Designing a minibinder against a bacterial DUF3303 protein

A tyrosine stands out on one of this target's helices, offering a binder both a flat ring to lean on and a hydroxyl to hydrogen bond with. The target is a bacterial DUF3303 domain-containing protein, and the binder is an 85-residue helical miniprotein. Every structure and every effect on binding described here is computed, not measured.

Target sequence: MESYMIATPHTAEECKSLVQQVYAMGYLHHFMWGCKADVHCGWAIIEAENEDQARLAVPSLVRNKARVTKLTRFDISDVEPFHRT

Starting binder: SLTPKEKAAAQKLLKKRMKKVDAAIEKALKKVSGSPKKMRLIQVRRARFKDRVRGLMREGRLTVDFVEVLAKNALDDFPDVIAMN

Predicted complex (target, then binder):
Amino acid sequence: MESYMIATPHTAEECKSLVQQVYAMGYLHHFMWGCKADVHCGWAIIEAENEDQARLAVPSLVRNKARVTKLTRFDISDVEPFHRT
Amino acid sequence: SLTPKEKAAAQKLLKKRMKKVDAAIEKALKKVSGSPKKMRLIQVRRARFKDRVRGLMREGRLTVDFVEVLAKNALDDFPDVIAMN
């Protein structure tokens, strides 16, 4: 299982319908929204086996526009090579 | 809350949409019969569709609009699963 950030850009007109679809699909509690700040996008972190499966959590209306990014952590050992040149 | 008329309309539409979803599942399973991974994923998406329908019915929130949303997303899942690598 891996962590994925989902970003669902949409139009202001799509906002209500998209929120309703995410609720109907059972994912509303995973999403946070920029719509009240006039940034019409929903964001969620989803656990999935791969990117293709993570993308299936997105309502089909916006699935092809969604950005799905695998999330990883860095630790201190990863940082030291970036500073040694 | 939903009136008896609204509940009856949603259940009538659900019966019609479930037939369409079941037919699409049968067609998709034949198309991916060489891929146990894709077959399992189609069945997972079918199970999720049914679980969300039952959950919304239990909460008294299964509307005609939510039946359409759930059915559309279930039907759109199958081409996306077929197209996965």
């Amino acid at each position: 299982m891996e962590s994925y950030m989902i970003a669902t850009p949409h139009t202001a007109e799509e906002c209500k319908s998209l929120v309703q679809q995410v609720y109907a699909m059972g994912y509303l509690h995973h999403f946070m929204w920029g719509c009240k700040a006039d940034v019409h996008c929903g964001w969620a972190i989803i656990e999935a086996e791969n990117e293709d499966q993570a993308r299936l959590a997105v309502p089909s209306l916006v699935r092809n526009k969604a950005r799905v990014t695998k999330l990883t952590r860095f630790d201190i050992s990863d940082v030291e090579p970036f500073h040694r040149t | 809350s939903l009136t008896p008329k609204e509940k009856a309309a949603a259940q009538k539409l659900l019966k019609k949409r479930m037939k369409k979803v079941d037919a699409a599942i049968e067609k998709a399973l034949k198309k991916v019969s060489g891929s146990p991974k894709k077959m399992r994923l189609i069945q997972v998406r079918r199970a999720r569709f049914k679980d969300r329908v039952r959950g919304l019915m239990r909460e008294g929130r299964l509307t005609v609009d939510f039946v359409e949303v759930l059915a559309k997303n279930a039907l759109d899942d199958f081409p996306d699963v077929i197209a996965m690598n």

The tyrosine is the target's Tyr23. The binder's second and third helices cover it and its neighbors, reaching across to the target's Leu56, Ser60 and Arg63. Each step edits the parent sequence, the best binder so far, and is judged against it.

Step 1. Leu70Trp, in the binder's third helix, is predicted to destabilize the complex severely. Leu70 rests against the target's Ala24, whereas the tryptophan variant cannot be placed with confidence. The large indole probably does not fit there.

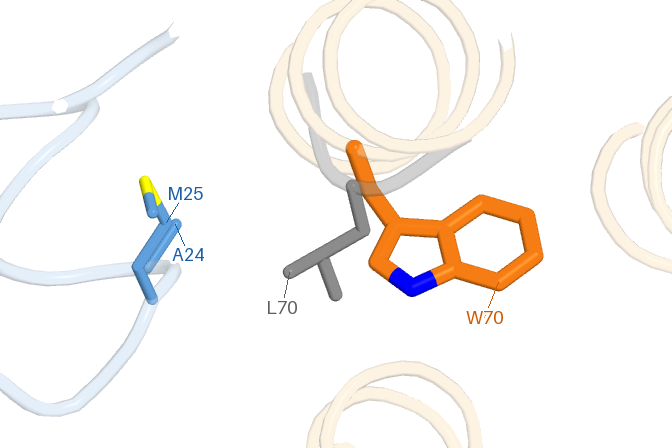
Leu70Trp overlaid on the parent's pose near target Ala24 and Met25, with the old side chain gray, the new one orange and target residues blue. These views use one predicted model apiece and draw its polar contacts as dashes; some don't hold up in repeat predictions, and the text doesn't count them.

Step 2. Lys72Thr, on the same helix, is predicted to be tolerated, with no real gain. Both side chains only graze the target's Ser60, so length and charge seem to matter little here. The parent sequence stays.

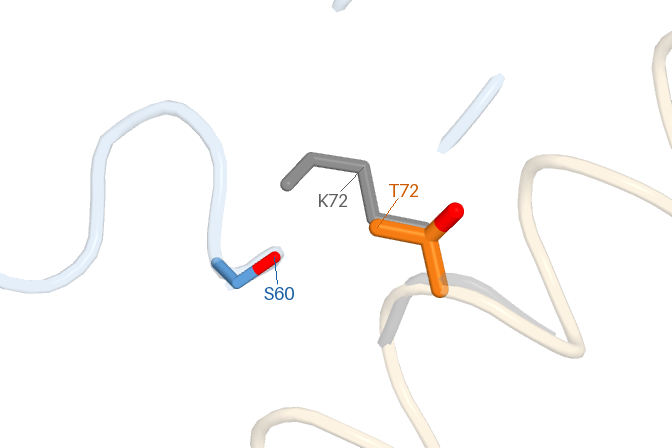
Lys72Thr beside target Ser60.

Step 3. Together, Leu56Phe, Glu59Asp and Asp77Phe are computed to be highly unfavorable. In the parent, the binder's Leu56 leans on target Tyr23, Glu59 brushes that residue, and Asp77 forms a salt bridge with target Arg63. The variant has no reliable pose, and this step cannot apportion the blame.

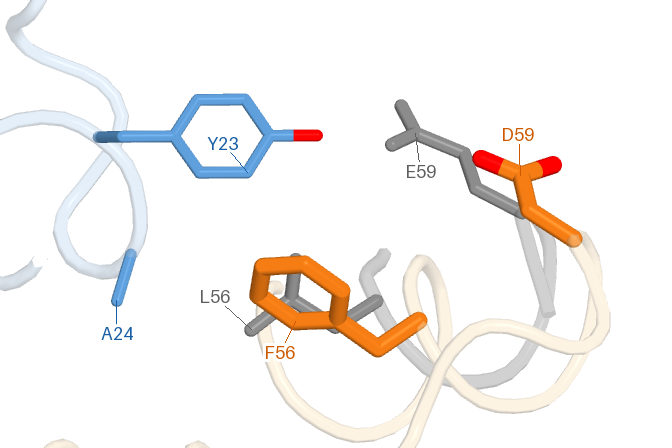
Leu56Phe and Glu59Asp near target Tyr23 and Ala24.

Step 4. Asp77Phe alone is predicted to impair binding greatly, which would be enough to account for step 3. A bulky neutral ring replaces the third-helix carboxylate that pairs with target Arg63, and no convincing pose remains. Lost charge, added bulk or both could be responsible.

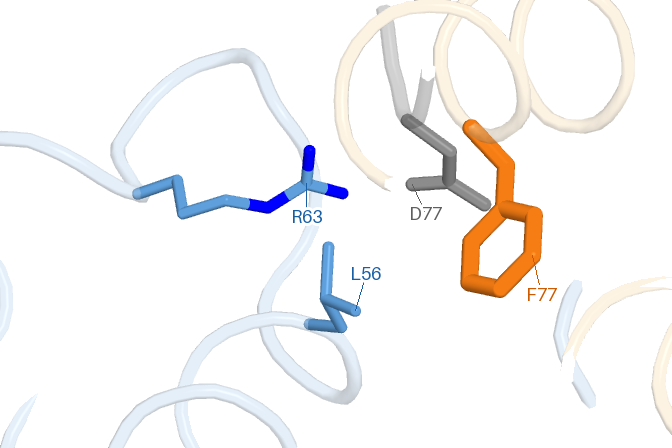
Asp77Phe near target Leu56 and Arg63.

Step 5. Lys37Asp with Phe66Trp is predicted to be damaging. The binder's Lys37 skims target Asn50, while aspartate makes no lasting contact. Phe66 lies across target Gln20, Tyr23 and Ala24, and tryptophan keeps Gln20 and Tyr23 but loses Ala24. The binder's Leu41 and Arg45 also slip off target Leu56, and its Arg48 loses a hydrogen bond to target Tyr27. Either edit could cause this shift.

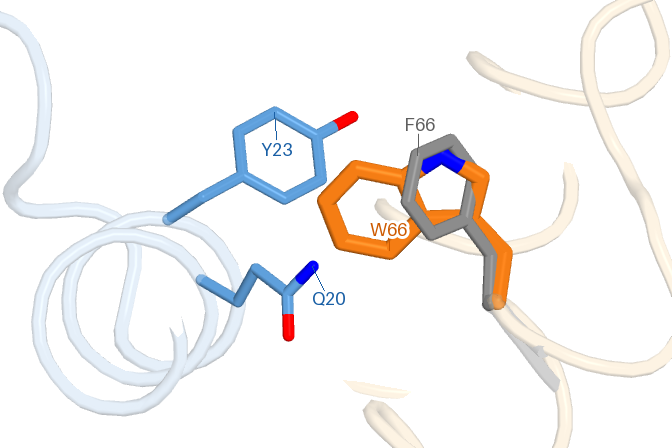
Phe66Trp by target Gln20 and Tyr23, with the old binder overlaid on the new pose.

Step 6. The combination of Arg52Met, Leu70Arg and Asp76His is predicted to destabilize the complex badly. The binder's Arg52 donates hydrogen bonds to the backbone of target Tyr23 and Ala24, which methionine cannot do. The other edits put a charge against target Ala24 and replace a hydrogen-bond partner of target Ser60. With no trustworthy pose, all remain suspects.

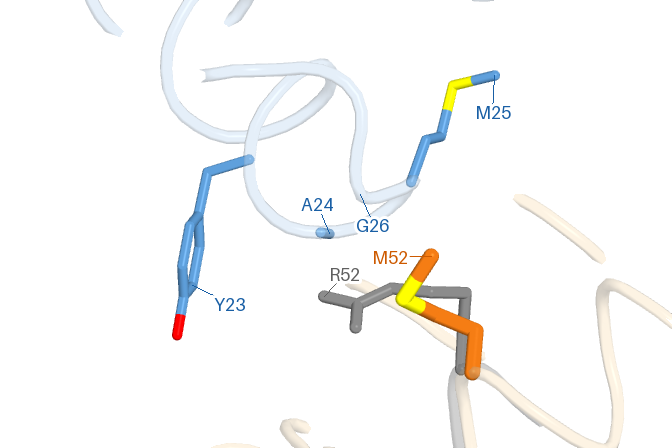
Arg52Met overlaid on the parent's pose, with target Tyr23, Ala24, Met25 and Gly26.

Step 7. Pro79Lys is predicted to improve binding. Neither residue makes steady contact with the target, and the binder's Phe66 even loses touch with target Gln20, so the contacts do not explain the gain. Proline lacks the backbone NH that helices use for hydrogen bonding, and replacing it may steady the third helix. Lys79 joins the parent sequence.

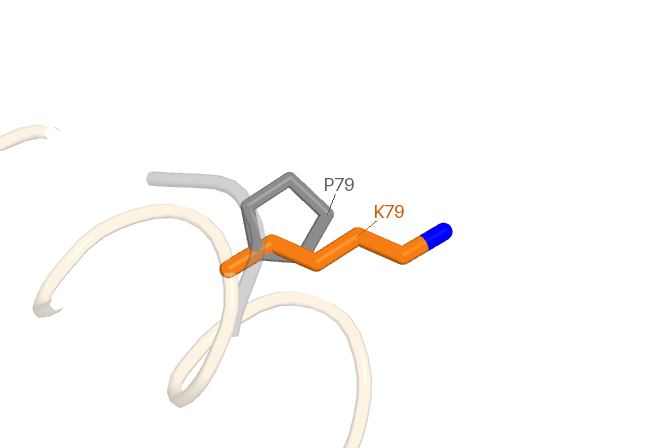
Pro79Lys, with no target residue close enough to be drawn.

Step 8. Val69His paired with Asp77Ser is computed to be very unfavorable. Both sit in the third helix, where Val69 touches target Gln21 and Asp77 pairs with target Arg63. The variant finds no dependable pose, leaving open whether the larger ring or the missing charge is at fault.

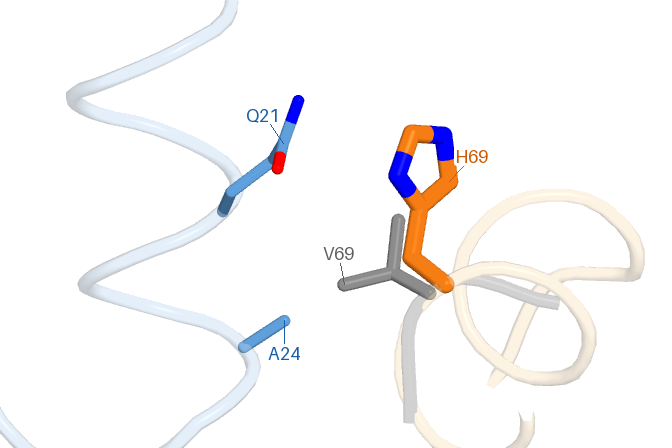
Val69His overlaid on the parent's pose, near target Gln21 and Ala24.

Step 9. Arg45Ile, Arg52Tyr and Asn73Ile together are predicted to be highly damaging. In the parent, Arg45 hydrogen bonds to target Tyr27 and the backbone of target Leu56, Arg52 to the backbone of Tyr23 and Ala24, and Asn73 to that of Ser60. Greasier side chains plausibly leave these groups unsatisfied, but the pose is too uncertain to tell.

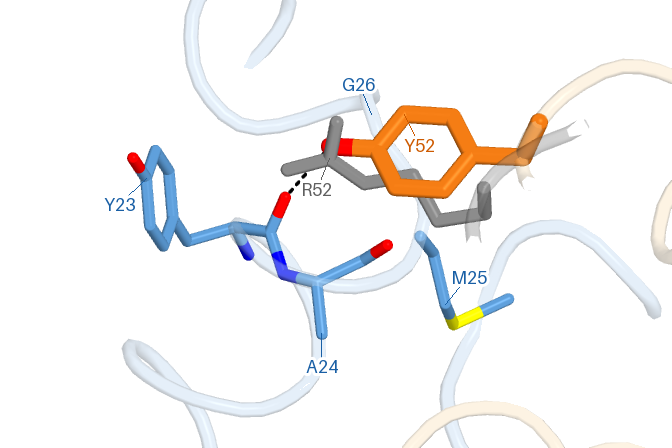
Arg52Tyr near target Tyr23, Ala24, Met25 and Gly26.

Step 10. On its own, Asp77Ser is predicted to impair binding sharply, so step 8 says little about His69. The salt bridge to target Arg63 is gone, and no credible pose emerges. Since serine is small, this parent appears to depend on the negative charge itself.

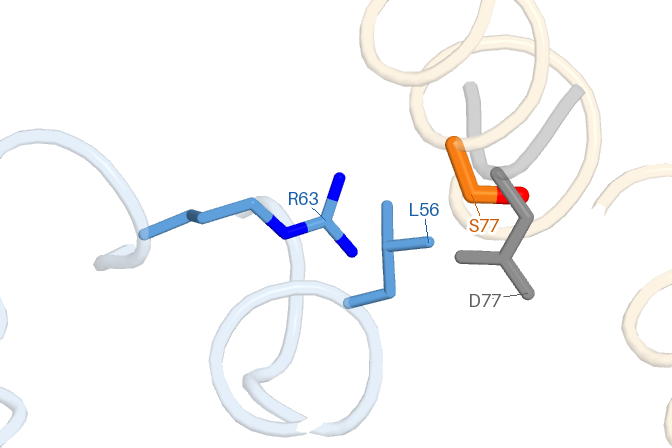
Asp77Ser near target Leu56 and Arg63.

Step 11. Arg45Met combined with Asp77Ser is predicted to stabilize the complex. Met45, in the second helix, gives up arginine's hydrogen bonds but still packs against target Leu56. Ser77 now hydrogen bonds to target Arg63, and the binder's Lys37 gains a salt bridge with target Asp52. Why does the serine fare differently from step 10? Arg45 sits near the like-charged Arg63 in the starting design, so Asp77 may be offsetting a repulsion that methionine removes. Both edits are carried forward.

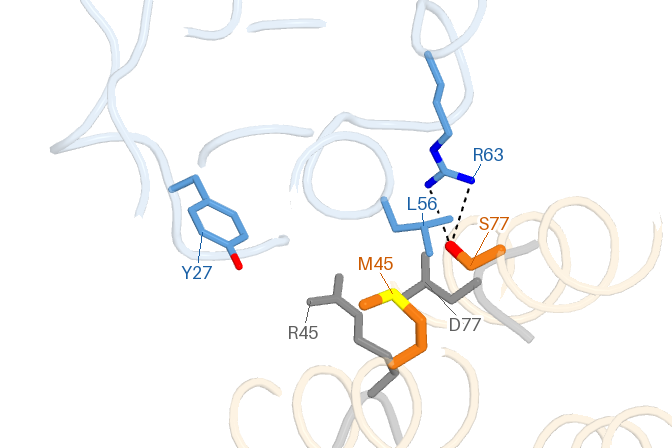
Arg45Met and Asp77Ser with target Tyr27, Leu56 and Arg63.

Step 12. Leu56Met with Phe66Arg is computed to be roughly neutral. Binder residue 56 grazes target Tyr23 and Ala24 before and after, and Arg66 lies against both as phenylalanine does. Position 66 apparently needs no aromatic ring. Neither edit is kept.

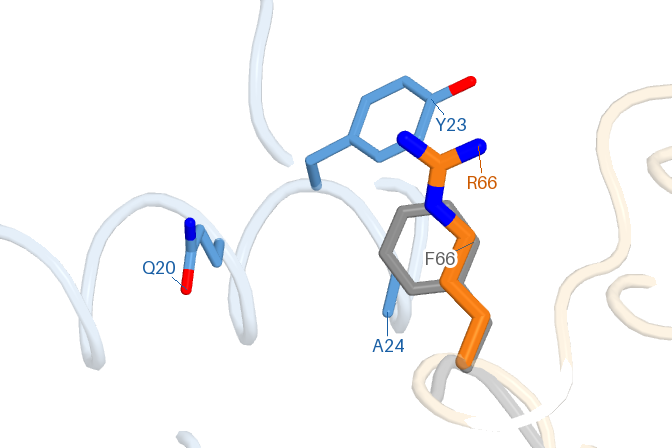
Phe66Arg near target Gln20, Tyr23 and Ala24.

Step 13. Leu41Ile and Met84Gln are predicted to be tolerated, leaving the parent sequence in place. The binder's Leu41 nestles against target Asp52, Gln53 and Leu56, which isoleucine only skims. Gln84, in the terminal loop, keeps methionine's contact with Asp52. The binder's Arg48 gains packing on target Tyr27, perhaps offsetting the looser fit.

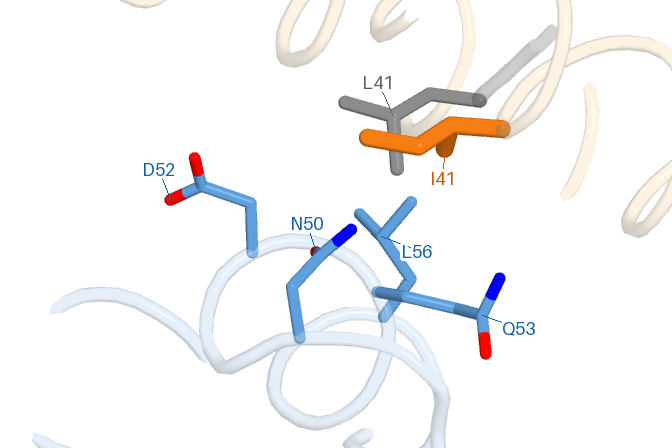
Leu41Ile among target Asn50, Asp52, Gln53 and Leu56.

Step 14. Arg40Lys, Leu70Arg and Asp76Ile are jointly predicted to destabilize the complex strongly. Lys40 preserves a salt bridge with target Glu49, making it the least likely culprit. Arg70 brings a charge against the nonpolar target residues Ala24 and Met25, while Ile76 still touches target Ser60 but loses the hydrogen bond. Positions 70 and 76 also change together in step 6, so their effects cannot be separated.

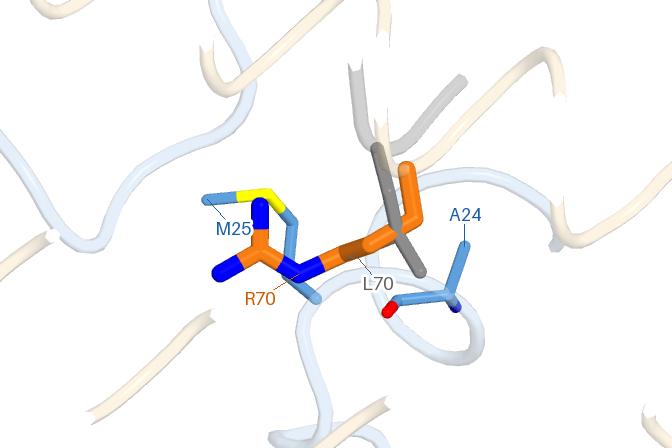
Leu70Arg beside target Ala24 and Met25.

Step 15. Gln43Arg, Phe66Asp and Val69His are predicted to be advantageous as a set. Binder residue 43 has no steady target contact in either form. Asp66 stays on target Tyr23 but releases Ala24, and His69 trades Ala24 for Gln20 while keeping Gln21. The binder's Glu59 gains a hydrogen bond to Tyr23, and its Asn73 reaches target Pro59. Polar side chains may suit this glutamine-rich edge, though no single edit can be credited. All three enter the parent sequence.

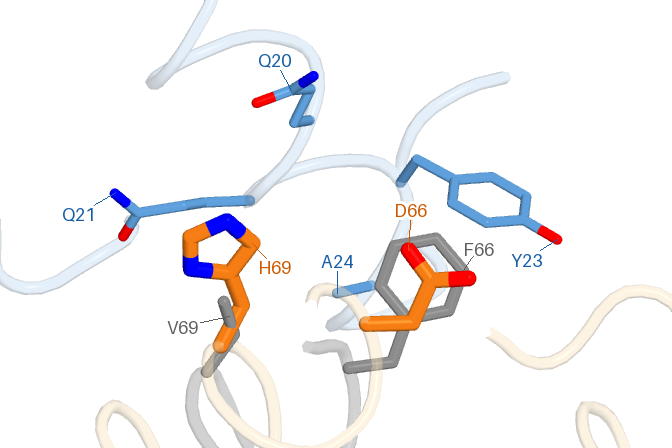
Val69His and Phe66Asp with target Gln20, Gln21, Tyr23 and Ala24.

Step 16. Arg48Met, in the second helix, is computed to be strongly unfavorable. Arginine hydrogen bonds to target Tyr27 and the backbone of target Gln53, whereas methionine merely rests on Tyr27. The polar tip seems to be what counts here.

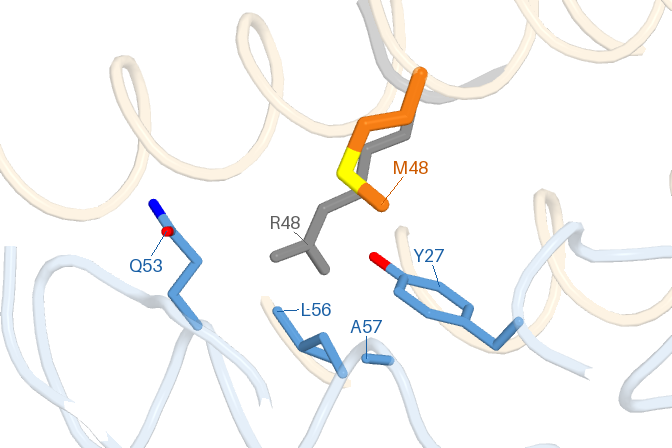
Arg48Met among target Tyr27, Gln53, Leu56 and Ala57.

Step 17. Leu56Ile with Val81Ser is predicted to impair binding greatly. The binder's Leu56 packs against target Tyr23, but isoleucine loses that contact, and Ser81 only brushes the target's Leu56, on which valine sits. The binder's polar links from Lys37 to Asp52, Arg48 to Tyr27 and Glu59 to Tyr23 also vanish. Weaker packing at either position may let the helices shift.

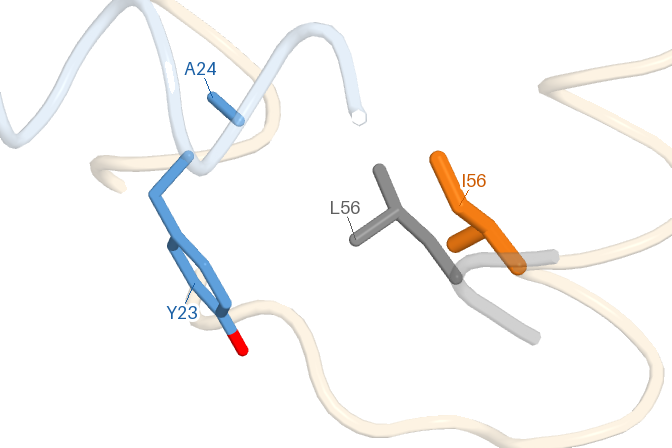
Leu56Ile near target Tyr23 and Ala24.

The best design is the one from step 15, carrying Gln43Arg, Arg45Met, Phe66Asp, Val69His, Asp77Ser and Pro79Lys. Its interface is modeled with confidence, and it is predicted to bind far better than the starting design.

Final binder: SLTPKEKAAAQKLLKKRMKKVDAAIEKALKKVSGSPKKMRLIRVMRARFKDRVRGLMREGRLTVDDVEHLAKNALDSFKDVIAMN

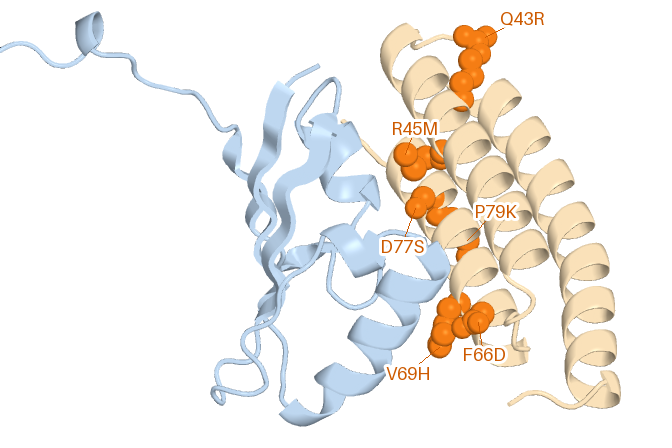
The final complex, with the target pale blue, the binder pale orange and side chains that differ from the start as orange spheres.

What does this target want? The predictions favor nonpolar cover for its Leu56, supplied by the binder's Leu41, Met45, Val81 and Met84. Around its Tyr23 and the nearby glutamines, they favor the binder's Leu56 alongside polar Glu59, Asp66 and His69. Binder position 48 has the clearest case for arginine, which hydrogen bonds to target Tyr27. Arg52 against the target backbone, and Asn73 and Asp76 at target Ser60, also look worth keeping, though they change only in combinations. Charge pairs complete the interface, with the binder's Lys37, Arg40 and Asp80 meeting target Asp52, Glu49 and Arg63, respectively.

The predictions disfavor tryptophan at binder position 70, proline at 79, methionine at 48, and Ile56 together with Ser81. Above all, they treat positions 45 and 77 as a pair: losing Asp77 is costly while Arg45 remains, but serine there is favored alongside Met45.